# Fitting a helical minibinder to the loops of an SDR oxidoreductase

The starting design was a 78-residue minibinder with four helices, modelled against an SDR family NAD(P)-dependent oxidoreductase from an Elusimicrobiota bacterium.

Target sequence: MKIENSVIAITGAGRGMGRAYASCFAKAGARLSLCARTAADLESAAQEAVKRSSLGRDAVLTQILDITDRQGAVQWIRETVRRFGRIDVLINNAGLLGARAPLYDYPEDVWKSVMDANVNGLFWVTKACLKETMLKQGSGLIVNISSGVGRVGKPNWGAYAASKFALEGINQVLANELREKGIISIAFNPEGTRTKMRADAYPQEDPETLKTPEQLAEVLAKFIPRLTINDSGKSFDYKDIQ

Starting binder: MEEWEKLLLEFLKRFVKENEKTKGDEFDEELFWKLFAEYRKEAKGLPSEEKEDFEEFLEIQADQGDLNAIKRFAKNLE

Helix 3 of the binder made most of the contacts. Its F57, I60, Q61 and Q64 lay along the target loop from L96 to R100, with target W157 nearby, while its D53, E56 and E59 formed salt bridges with the target's R100, K154 and R198. Helix 2 leaned on the target between M197 and Y202, and helix 4 reached target R100 and V110.

All structures and binding effects described here were predicted by computation, and none was measured. Each round mutated the best design so far, called the parent sequence.

## Helix 3 and the target's arginines

Round 1 introduced K51->M, F54->D and F57->Q, and predicted binding went down. The variant could not be placed reliably on the target. In the parent, binder K51 had no stable contact, but F54 rested against target R100, and F57 covered target L97 through R100 as well as W157. Replacing both rings with polar groups probably removed useful nonpolar surface.

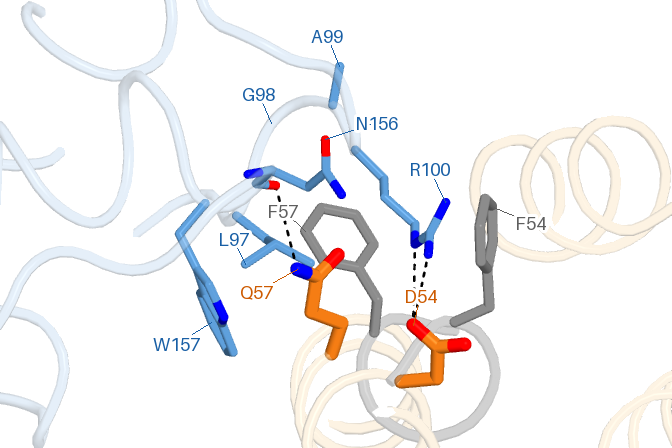
F57->Q and F54->D near target L97, R100 and W157, with old side chains in gray, new ones in orange and target residues in blue. Each close-up shows one of several predicted models, with close polar atoms joined by dashes; the discussion ignores those that don't recur across predictions.

In round 2, predicted affinity following F54->Y, E59->Q and G65->W turned out lower, again without a trustworthy pose. Binder E59 had paired with target R198 and hydrogen-bonded to Y202, and glutamine cannot supply that charge. Tyrosine added a hydroxyl to the ring beside target R100, and tryptophan put bulk in a binder loop that had only grazed target R15. Any of these could have mattered.

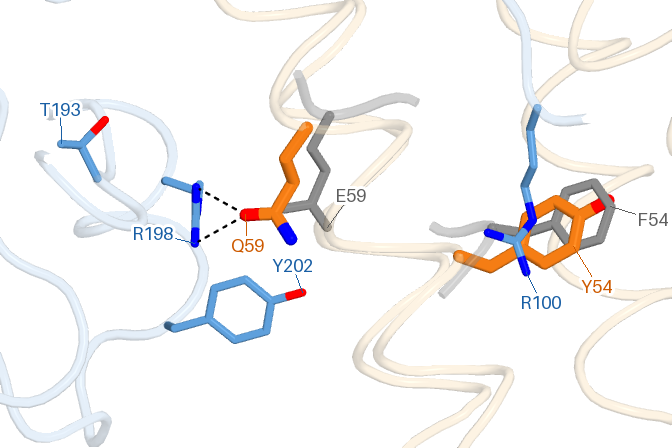
E59->Q and F54->Y with target R100, R198 and Y202.

## Along the target's L97 loop

Round 3 brought D28->N, Q64->Y and L67->F, and the design gained predicted affinity. Binder Q64 had touched target L96 and hydrogen-bonded to the L97 backbone. Tyrosine instead lay against target G95, L97 and Y160 and hydrogen-bonded to Y160, while binder F57 lost touch with target G98. Positions 28 and 67 made no lasting contact before or after, so the tyrosine was the likeliest contributor, though it was not tested alone. All three mutations were carried forward.

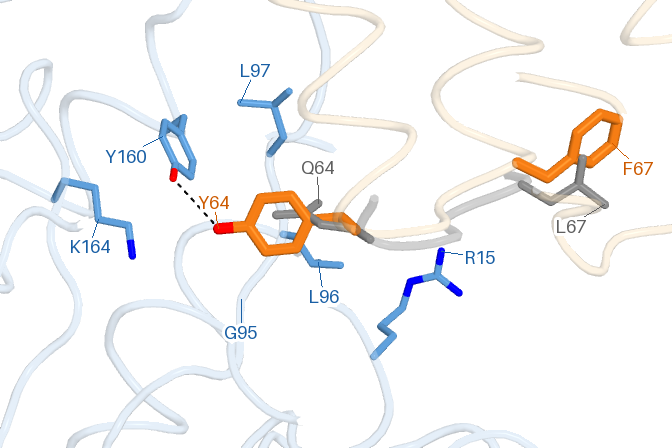
Q64->Y and L67->F with target G95, L96, L97 and Y160.

Carrying F57->M, I60->M and R72->W, the round 4 binder was severely impaired in predicted binding relative to its parent. No dependable pose emerged. Binder F57 and I60 had shared target L97 and W157, and binder R72 had formed a salt bridge with target D109 beside V110. Making both central side chains more flexible while removing that charge may have been too much at once.

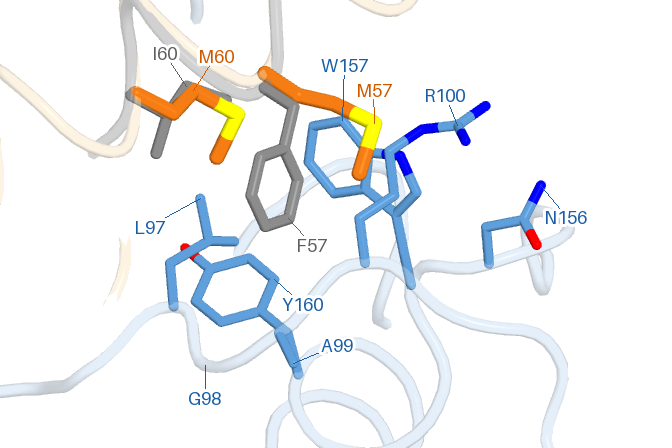
F57->M and I60->M, laid onto the parent's pose, with target L97, R100, W157 and Y160.

With D53->E and Q61->R in round 5, predicted binding fell steeply, and the binder's position became uncertain. Its D53 had bridged target R100 and K154 and hydrogen-bonded to W157, an arrangement that a longer acid might not reproduce. Its Q61 had touched target L97 and bonded to the G98 backbone. Arginine there would bring a long, positive side chain to a loop that already carried R100.

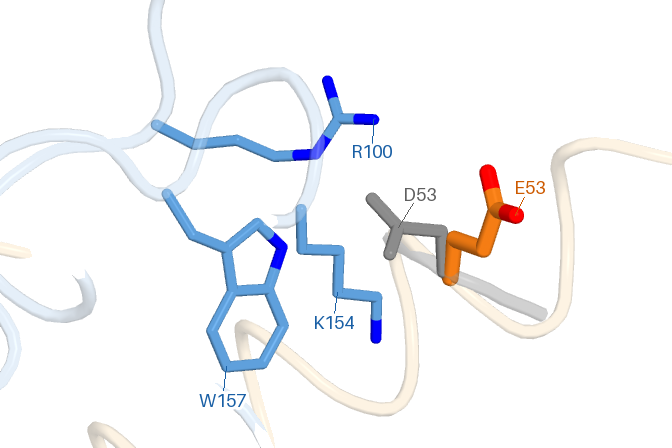
D53->E, laid onto the parent's pose, with target R100, K154 and W157.

Round 6 combined F54->Y, E59->K and I60->R, and computed affinity came out far lower. With no reliable pose, only the parent's contacts offered clues. Lysine reversed the charge facing target R198, and arginine put a charge where isoleucine had met target L97 and W157. Both seemed harsher changes than the added hydroxyl near target R100.

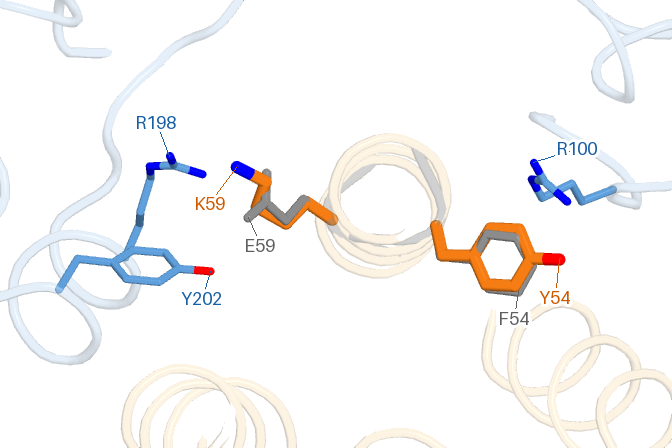
E59->K and F54->Y, laid onto the parent's pose, with target R100, R198 and Y202.

## Helix 2 and the acids of helix 3

F36->L, A37->K and E56->D cost the binder predicted affinity in round 7. Leucine gave up the contact that F36 had made with target Y202, while K37 still touched target A201, as alanine had. Binder E56 had paired with target K154 and rested on W157, but aspartate lost the salt bridge and only brushed the ring. The shorter side chains apparently lacked the reach.

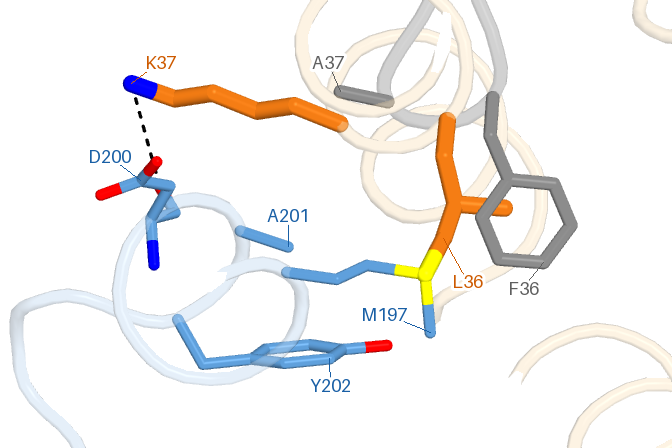
A37->K and F36->L with target M197, A201 and Y202.

Round 8's binder, with F27->H, D53->E and F54->Y, was predicted to be weaker than its parent. Glutamate at 53 kept the salt bridge to target R100 but lost both K154 and W157, and histidine dropped the faint contact of F27 with target R15. Binder Y54 stayed against target R100 and added a hydrogen bond, and binder R40 gained one to the target's A201 backbone. These additions seemingly did not make up for what aspartate had done.

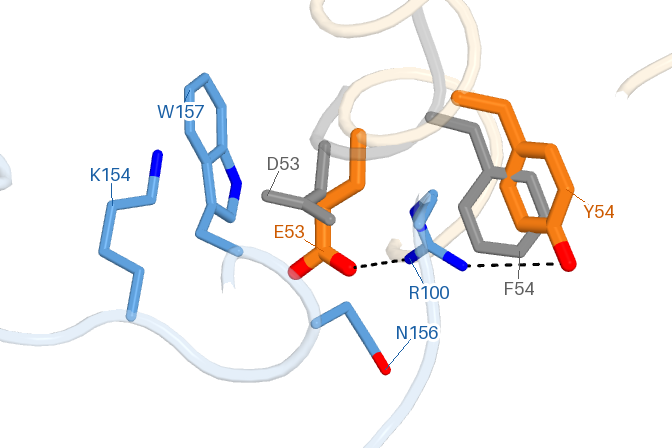
D53->E and F54->Y with target R100, K154 and W157.

## From the middle of helix 3 to its end

Round 9 paired F57->M with Q61->L, and predicted binding rose. Methionine kept target L97, R100 and W157 but let go of A99. Leucine stayed against target L97 without glutamine's hydrogen bond to G98, plausibly a better match for a nonpolar neighbor. The whole binder also shifted: W4 and E5 in helix 1 reached target R100, while E29 and W33 in helix 2 lost contacts with target M197, R198 and A201.

Both mutations were kept. F57->M had also appeared in round 4, so its effect evidently depended on the mutations that came with it.

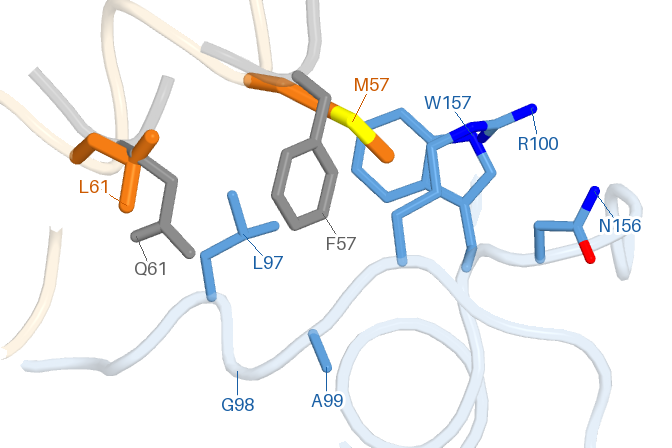
F57->M and Q61->L with target L97, G98, R100 and W157.

After A62->G, Y64->E and K75->E in round 10, predicted affinity turned out higher. In the shifted pose, binder Y64 had been touching target L96 and hydrogen-bonding to R37. Glutamate kept L96 and recovered the L97 backbone bond that glutamine once made. Position 62 still only skimmed target R15, and position 75 stayed clear of the target. Elsewhere, binder D63 gained a hydrogen bond to the target's M17 backbone, and binder E59 left target T195.

The added negative charge may have suited this arginine-rich surface. All three mutations entered the parent sequence.

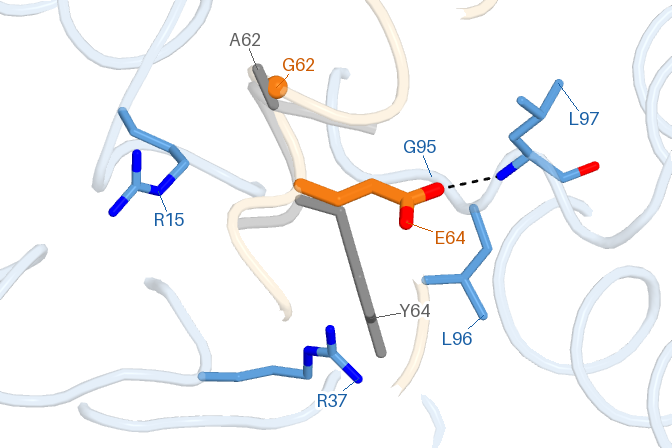
Y64->E and A62->G with target R15, R37, L96 and L97.

## The charged rim

As a result of R40->Y, E52->N and D66->E in round 11, predicted affinity was lost. The contacts did not explain why. Binder R40 had sat near the like charge of target R198, whereas tyrosine rested on T195. Binder E66 turned a marginal contact with target R37 into a salt bridge, and position 52 had no stable partner in either form.

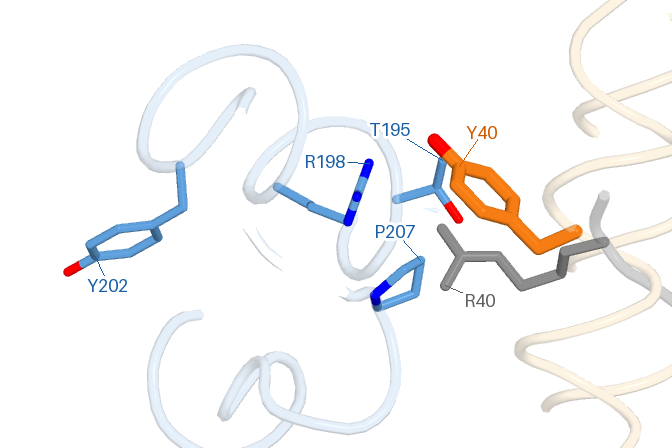
R40->Y with target T195, R198 and Y202.

With E52->Q, D53->N and E56->Q, the round 12 binder was greatly weakened in the prediction. Binder D53 had paired with target K154, E56 had hydrogen-bonded to target S147, and both had lain against W157. The amides made only glancing contacts, and binder D63 lost its bond to target M17. Position 52 again touched nothing consistently. Since these swaps roughly preserved size, they suggested that negative charge mattered on this stretch.

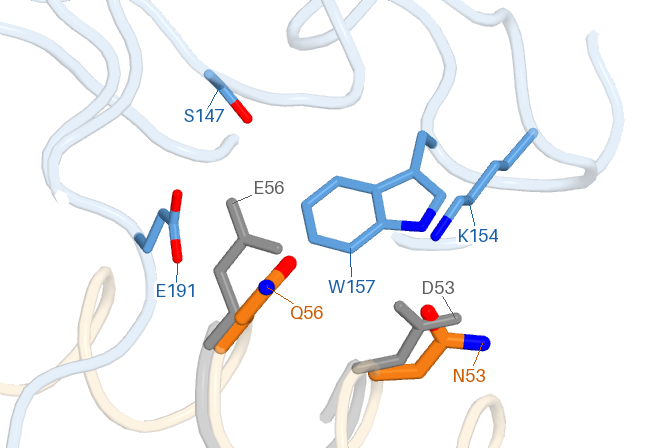
E56->Q and D53->N with target S147, K154 and W157.

Round 13 tried E49->W and E59->Q, and modelled binding declined. The binder shifted, with W49 lying against target T195, K196 and A199 where glutamate had paired with K154. Position 59 left target R194 and only grazed G16, M17 and P213. Binder S48 and E52 picked up target R194, and binder N76 bonded to the R100 backbone, but these new contacts apparently did not compensate for the missing acids.

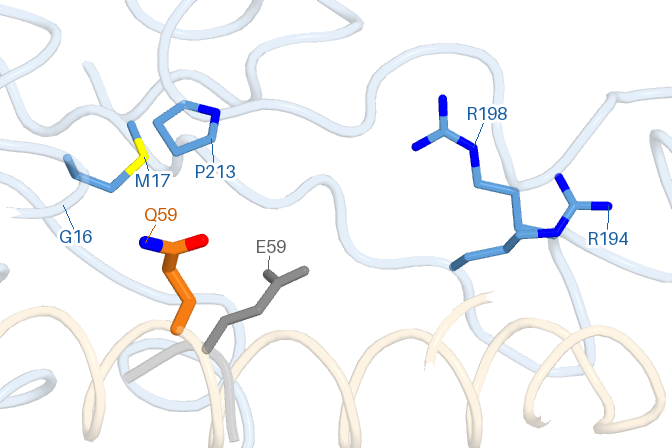
E59->Q with target G16, M17, R194 and P213.

## The central patch and its flanking helices

Predicted affinity following E64->K and F73->H in round 14 was much lower. Lysine abandoned target L96 and L97 for a bond to the N93 backbone. Binder F73 had covered target L97 through R100, whereas the smaller, more polar histidine touched R100 and bonded to the G98 backbone. Despite new contacts with target L210, W157 and M17, the salt bridges from binder E29 to target R15 and from binder E49 to target K154 disappeared, as did the contact of binder D53 with W157. Charge reversal and thinner coverage of the loop were both plausible causes.

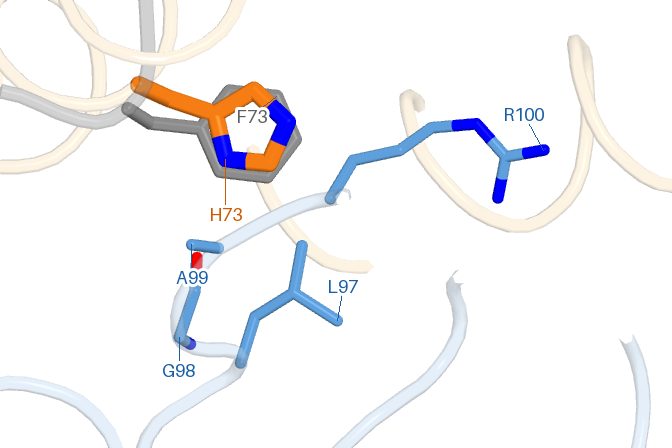
F73->H with target L97, G98, A99 and R100.

With R40->K and K51->M in round 15, predicted affinity was neither clearly gained nor lost. Binder K40 traded arginine's closeness to target R198 for a hydrogen bond to the R194 backbone, and position 51 stayed out of the interface. The parent was retained. This tolerance of K51->M pointed toward the phenylalanine mutations as the trouble in round 1.

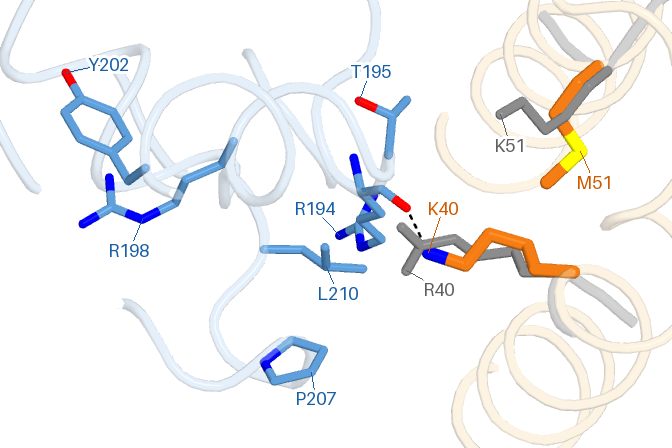
R40->K and K51->M with target R194, T195 and R198.

Bearing K44->H, I60->W and E64->F, the round 16 design was predicted to bind far less well than its parent, and it found no convincing pose. Binder K44 had formed a salt bridge with target E205. Binder I60 had fitted against target L97 and Y160, where tryptophan may have been too bulky. Phenylalanine could not make the hydrogen bond from binder E64 to the target's L97 backbone, although round 3 had shown that a ring at 64 could be accommodated in an earlier parent.

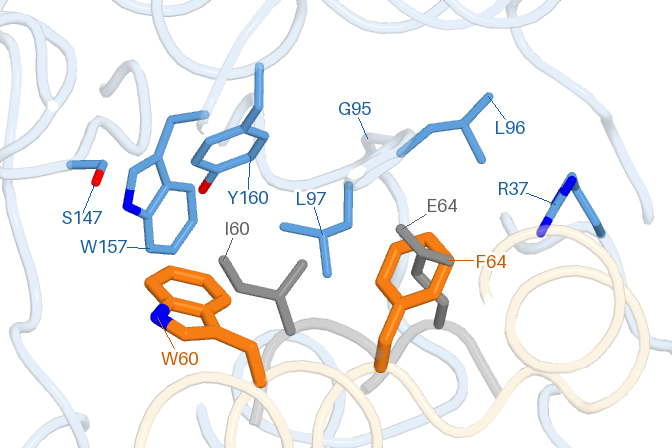
E64->F and I60->W with target L96, L97, W157 and Y160.

Round 17 made D53->I and L61->V, and predicted binding dropped sharply, leaving the pose unresolved. Isoleucine could not replace the salt bridge from binder D53 to target K154, and valine may have fallen short of target L97. Both side chains also branch close to the backbone, which tends to be less favorable in a helix.

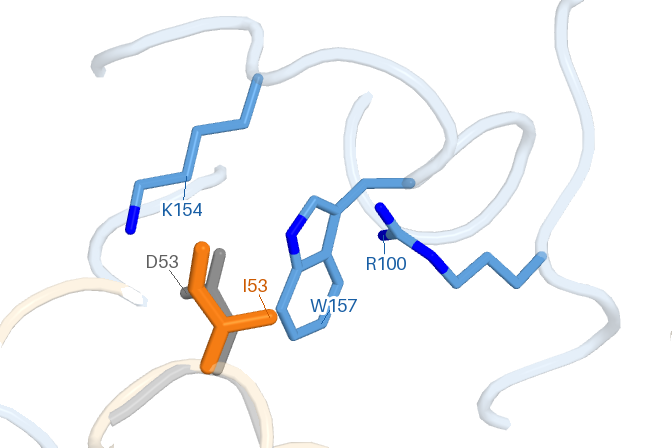
D53->I, laid onto the parent's pose, with target R100, K154 and W157.

## Helices 1 and 4

In round 18, computed affinity with W4->I and A74->K came out higher. Isoleucine touched target R100 as tryptophan had, and position 74 made no lasting contact either way. The pose shifted, however. Binder E2 and D53 gained salt bridges to target R100, and D53 recovered its hydrogen bond to W157. Binder E5 kept a salt bridge to R100 but no longer lay against it, D63 lost target M17, and F73 lost target G98. The smaller residue at 4 may have let the acids gather around the arginine. Both mutations were kept.

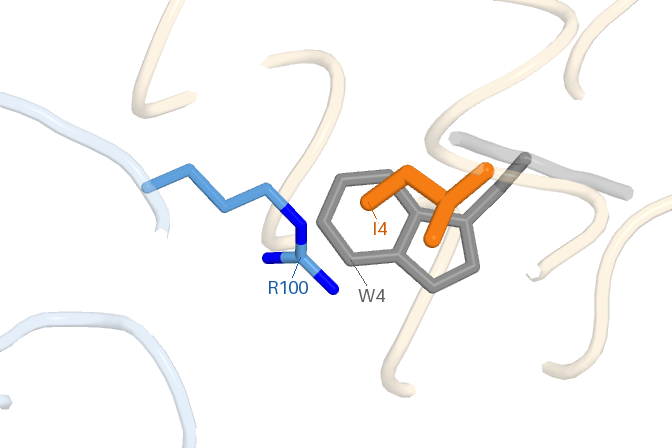
W4->I beside target R100.

## What this target wants

The round 18 design was the best overall, with a confidently modelled interface and predicted binding far better than the start. It carried W4->I, D28->N, F57->M, Q61->L, A62->G, Q64->E, L67->F, A74->K and K75->E.

Final binder: MEEIEKLLLEFLKRFVKENEKTKGDEFNEELFWKLFAEYRKEAKGLPSEEKEDFEEMLEILGDEGDFNAIKRFKENLE

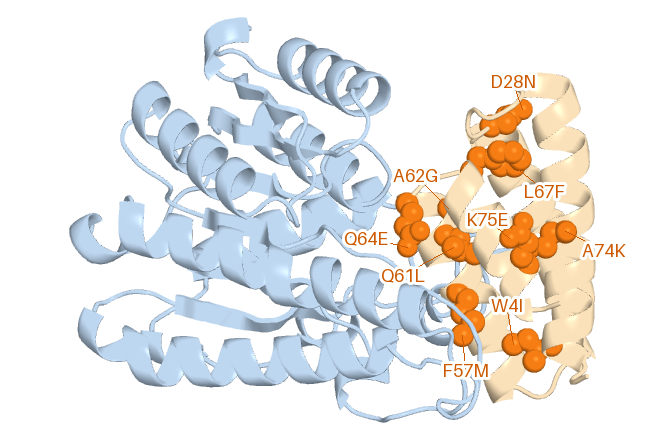
The final complex, with the target in pale blue, the binder in pale orange and side chains that differ from the start as orange spheres.

The predictions favored a nonpolar center of moderate-sized side chains. Binder M57, I60 and L61 gathered around target L97, with M57 and I60 also meeting W157, and binder F73 covered the same loop through to R100. Binder I4 and L77 added further contact with that arginine.

Around this center, the predictions favored acids of the right length. Binder D53 joined target R100, K154 and W157, and every variant that replaced it fared worse. Binder E56 reached target S147 and W157, E59 bonded to T193 and the R194 backbone, and E64 held the L97 backbone. Farther out, binder E2 and E5 paired with target R100, E29 with R15, and D66 with R37, while binder K44 met target E208.

Mutations always came in groups, so the warnings about single positions remain inferences. The predictions disfavored designs that neutralized the acids at binder positions 49, 53, 56 or 59, or placed a positive charge at 59, 60, 61 or 64. They also disfavored those that replaced I60 or F54, or put a polar side chain at 57 or 73.